# Interface variants of a nanobody against a bacterial YCII-related protein

## The starting interface

The starting design was a 122-residue nanobody modelled against a bacterial YCII-related domain-containing protein, with all three CDR loops touching the target. Every structure and binding outcome described here came from computation, with no experimental measurement. Residues are numbered sequentially along each chain, not by an antibody scheme.

Target sequence: MFIVSVTYTADLSQIDAHLPAHIEFLKKHFDAGNFLLSGRKQPRTGGIIIAAMHNEQELWSILRQDPFHLHGVAEYALTRFLPTMSREDVAFLKEV

Starting design: EVQLVESGGGVVQPGRSLRLSCAASGFKFRLFDMHWVRQAPGKGLEWIGNIDGLGKTNYNPSLKSLVTISRDDSTNTLYLQMNSLRAEDTAIYYCARTGFVSPSTMSGLVYWGKGTLVTVSS

CDR1 lay along target Ala32 to Asn34, where binder Lys28 made a backbone hydrogen bond with Ala32 and a salt bridge with target Glu58. CDR3 met the adjoining target helix at Lys27, Phe30 and Asp31. Near the target's C terminus, Phe92 touched both CDR1 and CDR2, and Glu95 paired with binder Arg30. Each variant was made by mutating the running best nanobody, initially this design.

## The CDR1 and CDR3 contacts

The first variant changed leucine 31 to glycine and phenylalanine 100 to asparagine. The leucine had rested against target Gly33 and Phe92, and the phenylalanine against target Lys27 and Phe30. The variant was expected to be a far weaker binder, and it could not be placed reliably on the target. Loss of nonpolar surface in both loops was a plausible cause, although the mutations were not separated.

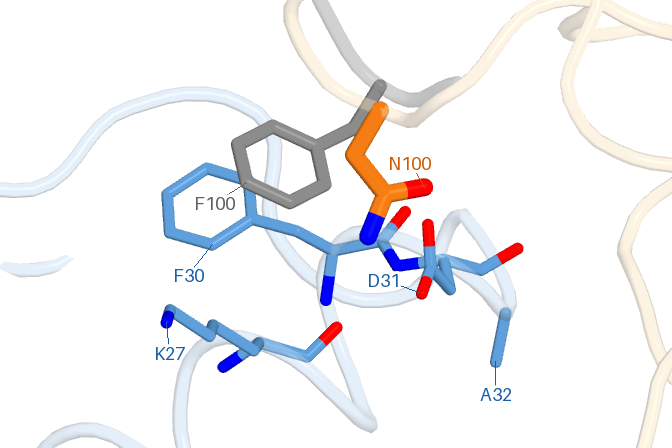
Phenylalanine 100 (gray) to asparagine (orange), laid onto the earlier design's pose, with target Lys27, Phe30, Asp31 and Ala32 in blue. Throughout, dashed lines are the polar contacts of just the one model drawn; the text counts only contacts that most of the models share.

Arginine 97 to valine replaced a CDR3 residue that formed a salt bridge with target Asp31 and hydrogen-bonded to its backbone. A much weaker binder was predicted, with no dependable binding geometry. A short, uncharged valine side chain can supply neither interaction, which probably accounted for the loss.

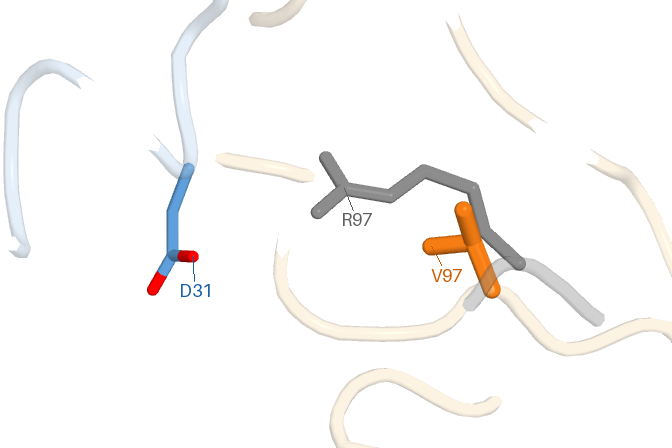
Arginine 97 to valine, with target Asp31.

In CDR1, phenylalanine 27 to leucine altered the side chain lying against target Ala32. This variant was also expected to bind far more weakly. Its position on the target was uncertain. Because leucine is still hydrophobic, the result suggested that the ring's size or flat shape mattered.

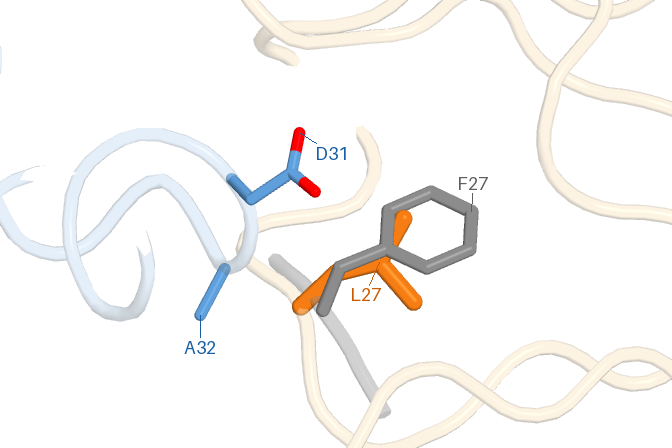
Phenylalanine 27 to leucine, with target Asp31 and Ala32.

Phenylalanine 100 to serine removed the ring that touched target Lys27 and Phe30. Predicted binding was essentially unchanged, and the mutation was not kept. Ser100 contacted target Phe30 and Asp31, while binder Lys28 and Arg30 gained hydrogen bonds to target Asn34 and the Phe92 backbone, respectively. Arg30 lost its salt bridge, and binder Phe32 lost contact with target Ala32. These shifts may have balanced, leaving the ring dispensable.

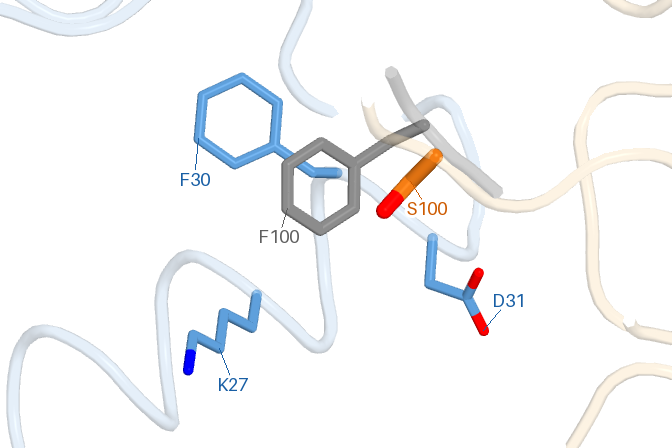
Phenylalanine 100 to serine, with target Lys27, Phe30 and Asp31.

The next variant combined phenylalanine 100 to aspartate, at the same helix contact, with tyrosine 111 to histidine. The tyrosine had lain against target Asp31 and hydrogen-bonded to it. Together they were expected to give a much weaker binder, and no trustworthy model of the complex emerged. A new negative charge near target Asp31, loss of the tyrosine hydroxyl, or both could have been responsible.

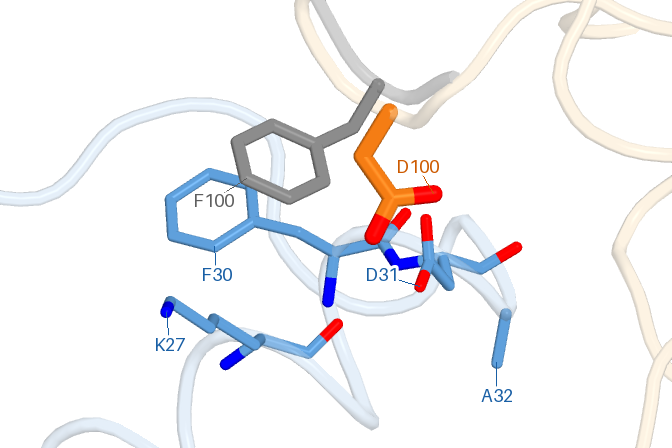
Phenylalanine 100 to aspartate, laid onto the earlier design's pose, with target Lys27, Phe30, Asp31 and Ala32.

## The surroundings of target Phe92

Leucine 54 to arginine, at a CDR2 position touching target Phe92, was paired with methionine 106 to leucine, at a CDR3 position without persistent target contact. The variant was expected to bind about as well as the running best and was set aside. Arg54 reached target Asp89 as well as Phe92, binder Leu31 picked up target Leu36, and Leu106 stayed off the interface. The added contacts apparently brought no net benefit.

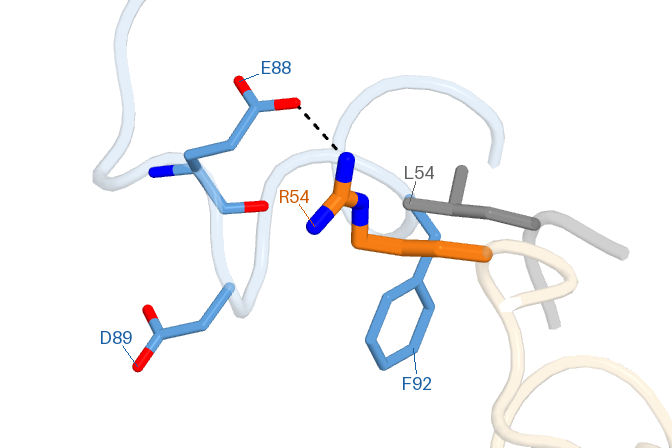
Leucine 54 to arginine, with target Glu88, Asp89 and Phe92.

Phenylalanine 27 to tyrosine and leucine 31 to asparagine altered the CDR1 contacts with target Ala32 and with target Gly33 and Phe92, respectively. The prediction was for a far weaker binder, whose placement remained unresolved. Both mutations put polar groups where nonpolar side chains had been, possibly at a cost in desolvation, but neither could be blamed individually.

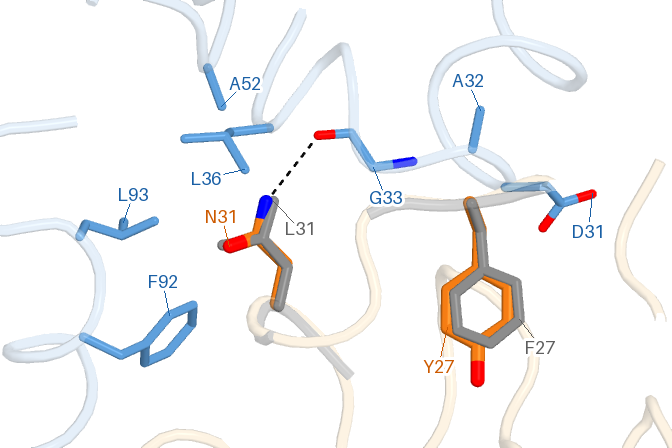
Phenylalanine 27 to tyrosine and leucine 31 to asparagine, with target residues including Ala32, Gly33, Leu36 and Phe92.

Arginine 30 to isoleucine was combined with glycine 53 to proline. The arginine had formed the salt bridge with target Glu95, whereas the glycine had no lasting target contact. This variant was expected to be a stronger binder and became the running best. Ile30 still touched Glu95, Pro53 settled against target Phe92, and binder Phe100 gained contact with target Asp31. Proline could have added nonpolar contact and stiffened CDR2, although this comparison alone did not separate the mutations.

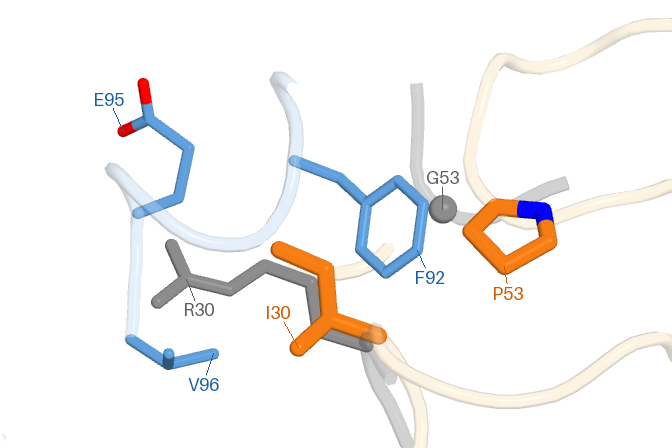
Arginine 30 to isoleucine and glycine 53 to proline, with target Phe92, Glu95 and Val96.

Isoleucine 30 to arginine then put the original residue back beside target Glu95 while retaining Pro53. Binding was predicted to strengthen, making this variant the running best. Arg30 now hydrogen-bonded to the backbone of target Phe92 instead of pairing with Glu95. Binder Lys28 gained a hydrogen bond to target Asn34 and binder Leu54 reached target Ala91, while binder Leu31 lost contact with target Gly33 and Val96. Since this design differed from the start only by Pro53, the earlier gain could be attributed to the proline.

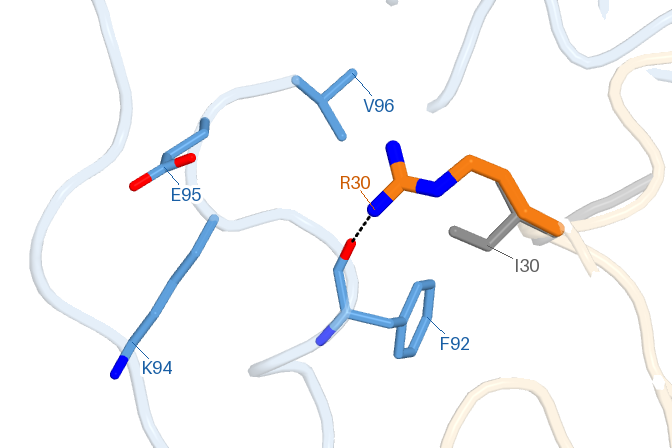
Isoleucine 30 to arginine, with target Phe92, Lys94, Glu95 and Val96.

## The CDR2 and CDR3 flanks

Leucine 54 to tryptophan accompanied phenylalanine 100 to arginine. The leucine had touched target Asp89, Ala91 and Phe92, while the phenylalanine had touched target Lys27, Phe30 and Asp31, with a backbone hydrogen bond to the last. The variant was expected to be a far weaker binder. Trp54 added contact with target Glu88, but Arg100 retained only target Phe30. Poorer engagement of that helix or crowding by the tryptophan may have contributed.

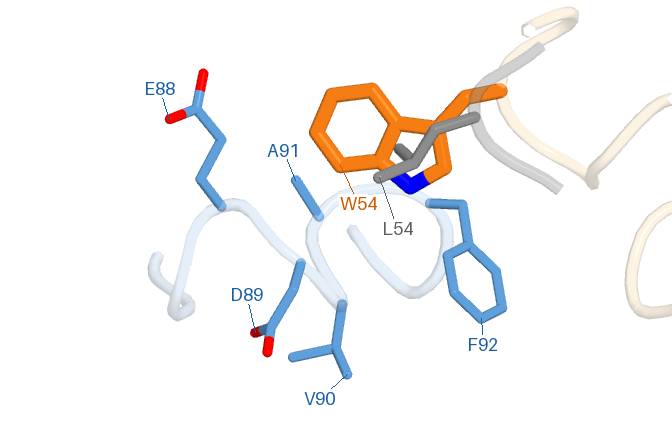
Leucine 54 to tryptophan, with target Glu88 through Phe92.

Threonine 98 to arginine changed a CDR3 residue that made no consistent contact with the target. Expected binding stayed about the same, and the threonine was retained. Arg98 likewise found no steady partner, so the added charge probably lay outside the interface.

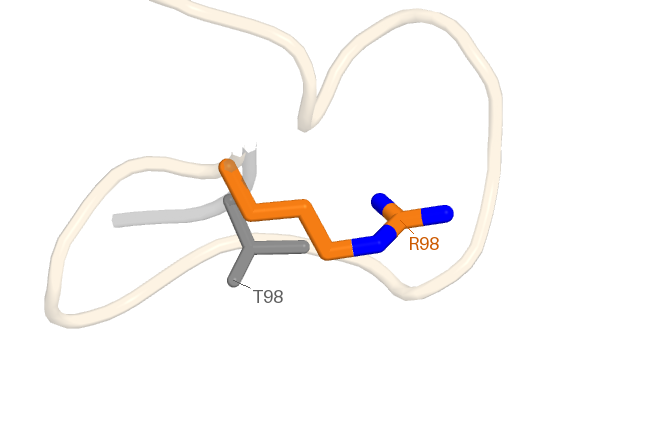
Threonine 98 to arginine, with no target residue close enough to be drawn.

Leucine 54 to asparagine placed a small amide where the leucine had met target Asp89, Ala91 and Phe92. A stronger binder was expected, and the variant became the running best. Asn54 stayed against Phe92 and hydrogen-bonded to the target backbone at Glu88, Asp89 and Phe92. Its compact polar group appeared to suit main-chain atoms that a leucine side chain could not satisfy, and with which neither arginine nor tryptophan had formed such bonds.

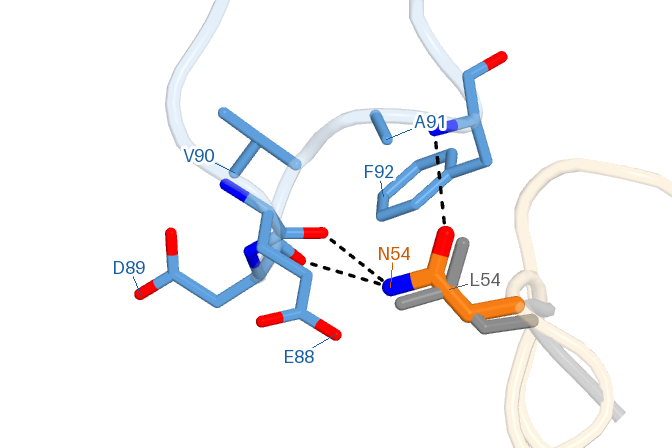
Leucine 54 to asparagine, with target Glu88 through Phe92.

## Arginine contacts with the target backbone

Arginine 30 to valine replaced the side chain that hydrogen-bonded to the backbone of target Phe92. The variant was expected to be a weaker binder. Val30 only grazed target Phe92 and Val96. As with isoleucine, the likely shortcoming was a lack of both reach and a side-chain hydrogen-bond donor.

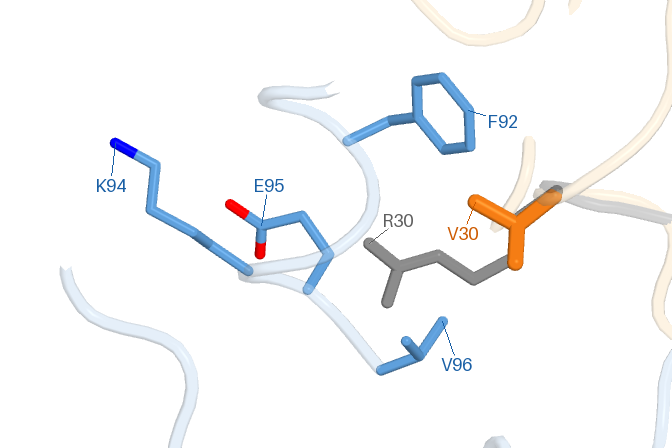
Arginine 30 to valine, with target Phe92, Lys94, Glu95 and Val96.

Arginine 97 to tyrosine changed the residue that engaged both the carboxylate and the backbone of target Asp31. Predicted binding weakened. Tyr97 preserved the hydrogen bond to the backbone but not the salt bridge, and binder Phe100 no longer packed against Asp31. Together with the larger loss for valine on the starting design, this suggested that charge and hydrogen bonding each contributed.

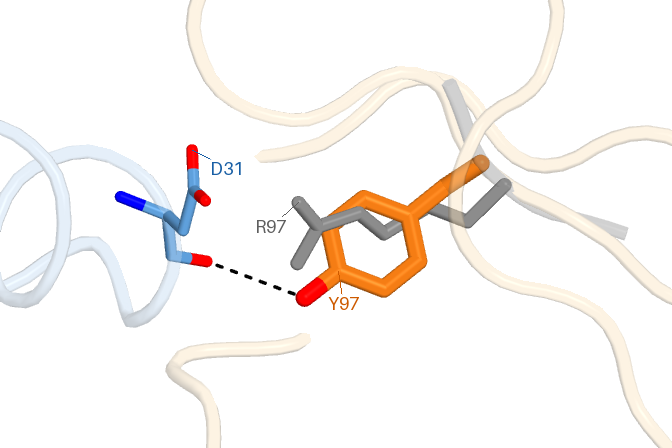
Arginine 97 to tyrosine, with target Asp31.

## Nonpolar contacts at target Phe92 and Ala32

Proline 53 to phenylalanine put a larger, aromatic ring at the proline's contact with target Phe92. The result was expected to be a much weaker binder. Phe53 still touched Phe92, but binder Lys28 lost its hydrogen bond to target Asn34 and its salt bridge with target Glu58. Binder Arg30 exchanged its bond to the Phe92 backbone for a salt bridge with target Glu95, and binder Leu31 gained target Val96. The extra bulk may have shifted the nanobody enough to disturb CDR1.

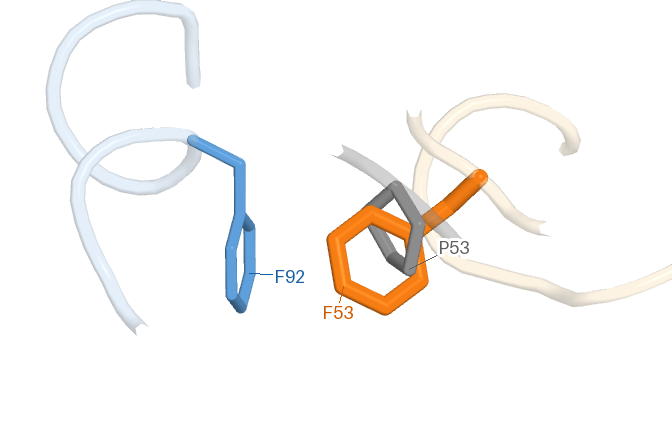
Proline 53 to phenylalanine, with target Phe92.

Phenylalanine 27 to valine shortened the side chain against target Ala32. Far weaker binding was predicted. Val27 maintained that contact, yet binder Lys28 lost its hydrogen bond to target Asn34, and binder Asn54 and Phe100 lost packing against target Phe92 and Lys27, respectively. In keeping with the leucine variant, the ring seemed to support the shape of CDR1 and thereby the wider interface.

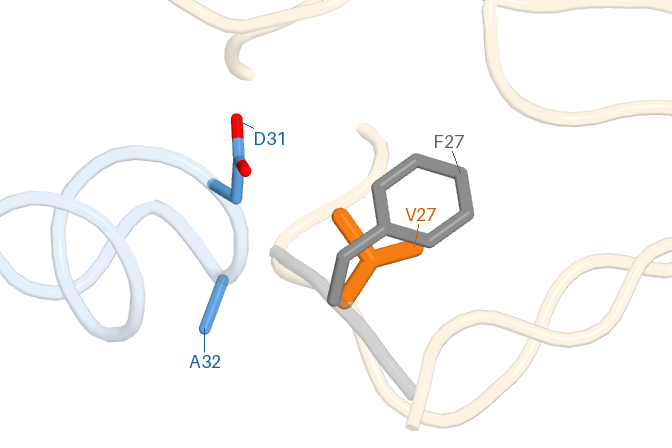
Phenylalanine 27 to valine, with target Asp31 and Ala32.

Proline 53 to valine substituted a similarly sized residue at the contact with target Phe92. This variant was expected to be a weaker binder. Val53 kept the contact, but binder Arg30 and Asn54 lost their hydrogen bonds to the Phe92 backbone. Asn54 also ceased to rest against Phe92, and Arg30 paired with target Glu95. Proline's constrained backbone had probably helped to align these interactions.

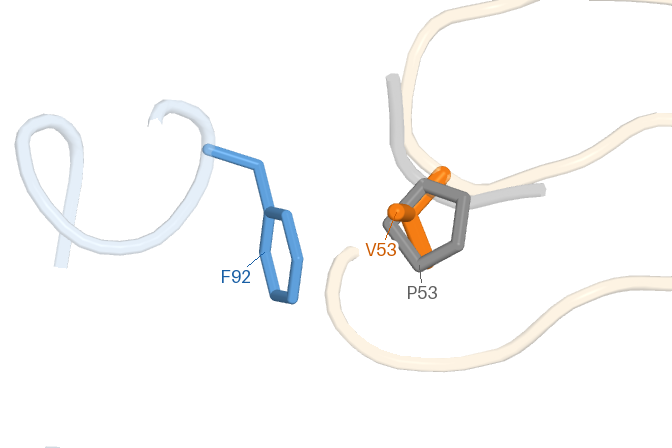
Proline 53 to valine, with target Phe92.

## The interface as a whole

The best design overall carried glycine 53 to proline and leucine 54 to asparagine, with Arg30 as in the start. It was expected to be a far stronger binder than the starting design, although its interface was modelled with only moderate confidence.

Final design: EVQLVESGGGVVQPGRSLRLSCAASGFKFRLFDMHWVRQAPGKGLEWIGNIDPNGKTNYNPSLKSLVTISRDDSTNTLYLQMNSLRAEDTAIYYCARTGFVSPSTMSGLVYWGKGTLVTVSS

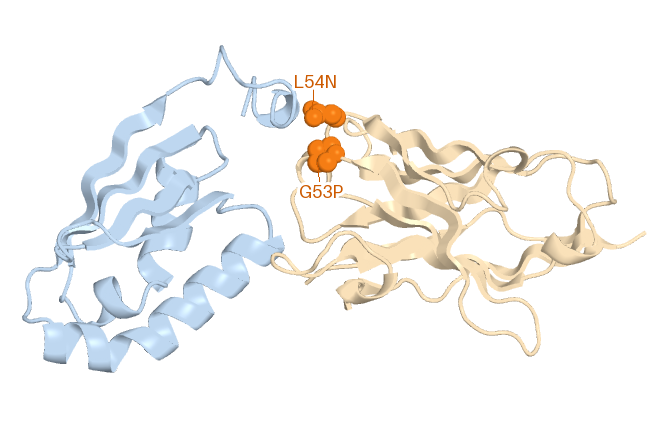
The final complex, with the target in pale blue, the binder in pale orange and the side chains that differ from the start as orange spheres.

The predictions favored a binder that held two target patches together. Around target Asp31 to Asn34, they favored a positively charged hydrogen-bond donor at binder position 97 and a phenylalanine ring at 27. Binder Lys28, Leu31, Phe32 and Tyr111 also made contacts there, although none was mutated alone. Around target Glu88 to Phe92, they favored a compact, rigid proline at binder position 53, with a small amide at 54 and a long arginine at 30 bonding to the target backbone. Binder position 100 tolerated serine, and position 98 tolerated arginine.

The changes to avoid, by these predictions, were aliphatic residues at binder positions 27 and 30, loss of the charge at 97, and replacement of Pro53, especially by a bulky ring. Glycine or asparagine at 31, asparagine or a charged residue at 100, tyrosine at 27, tryptophan at 54 and histidine at 111 also warranted caution, but each appeared only alongside another mutation.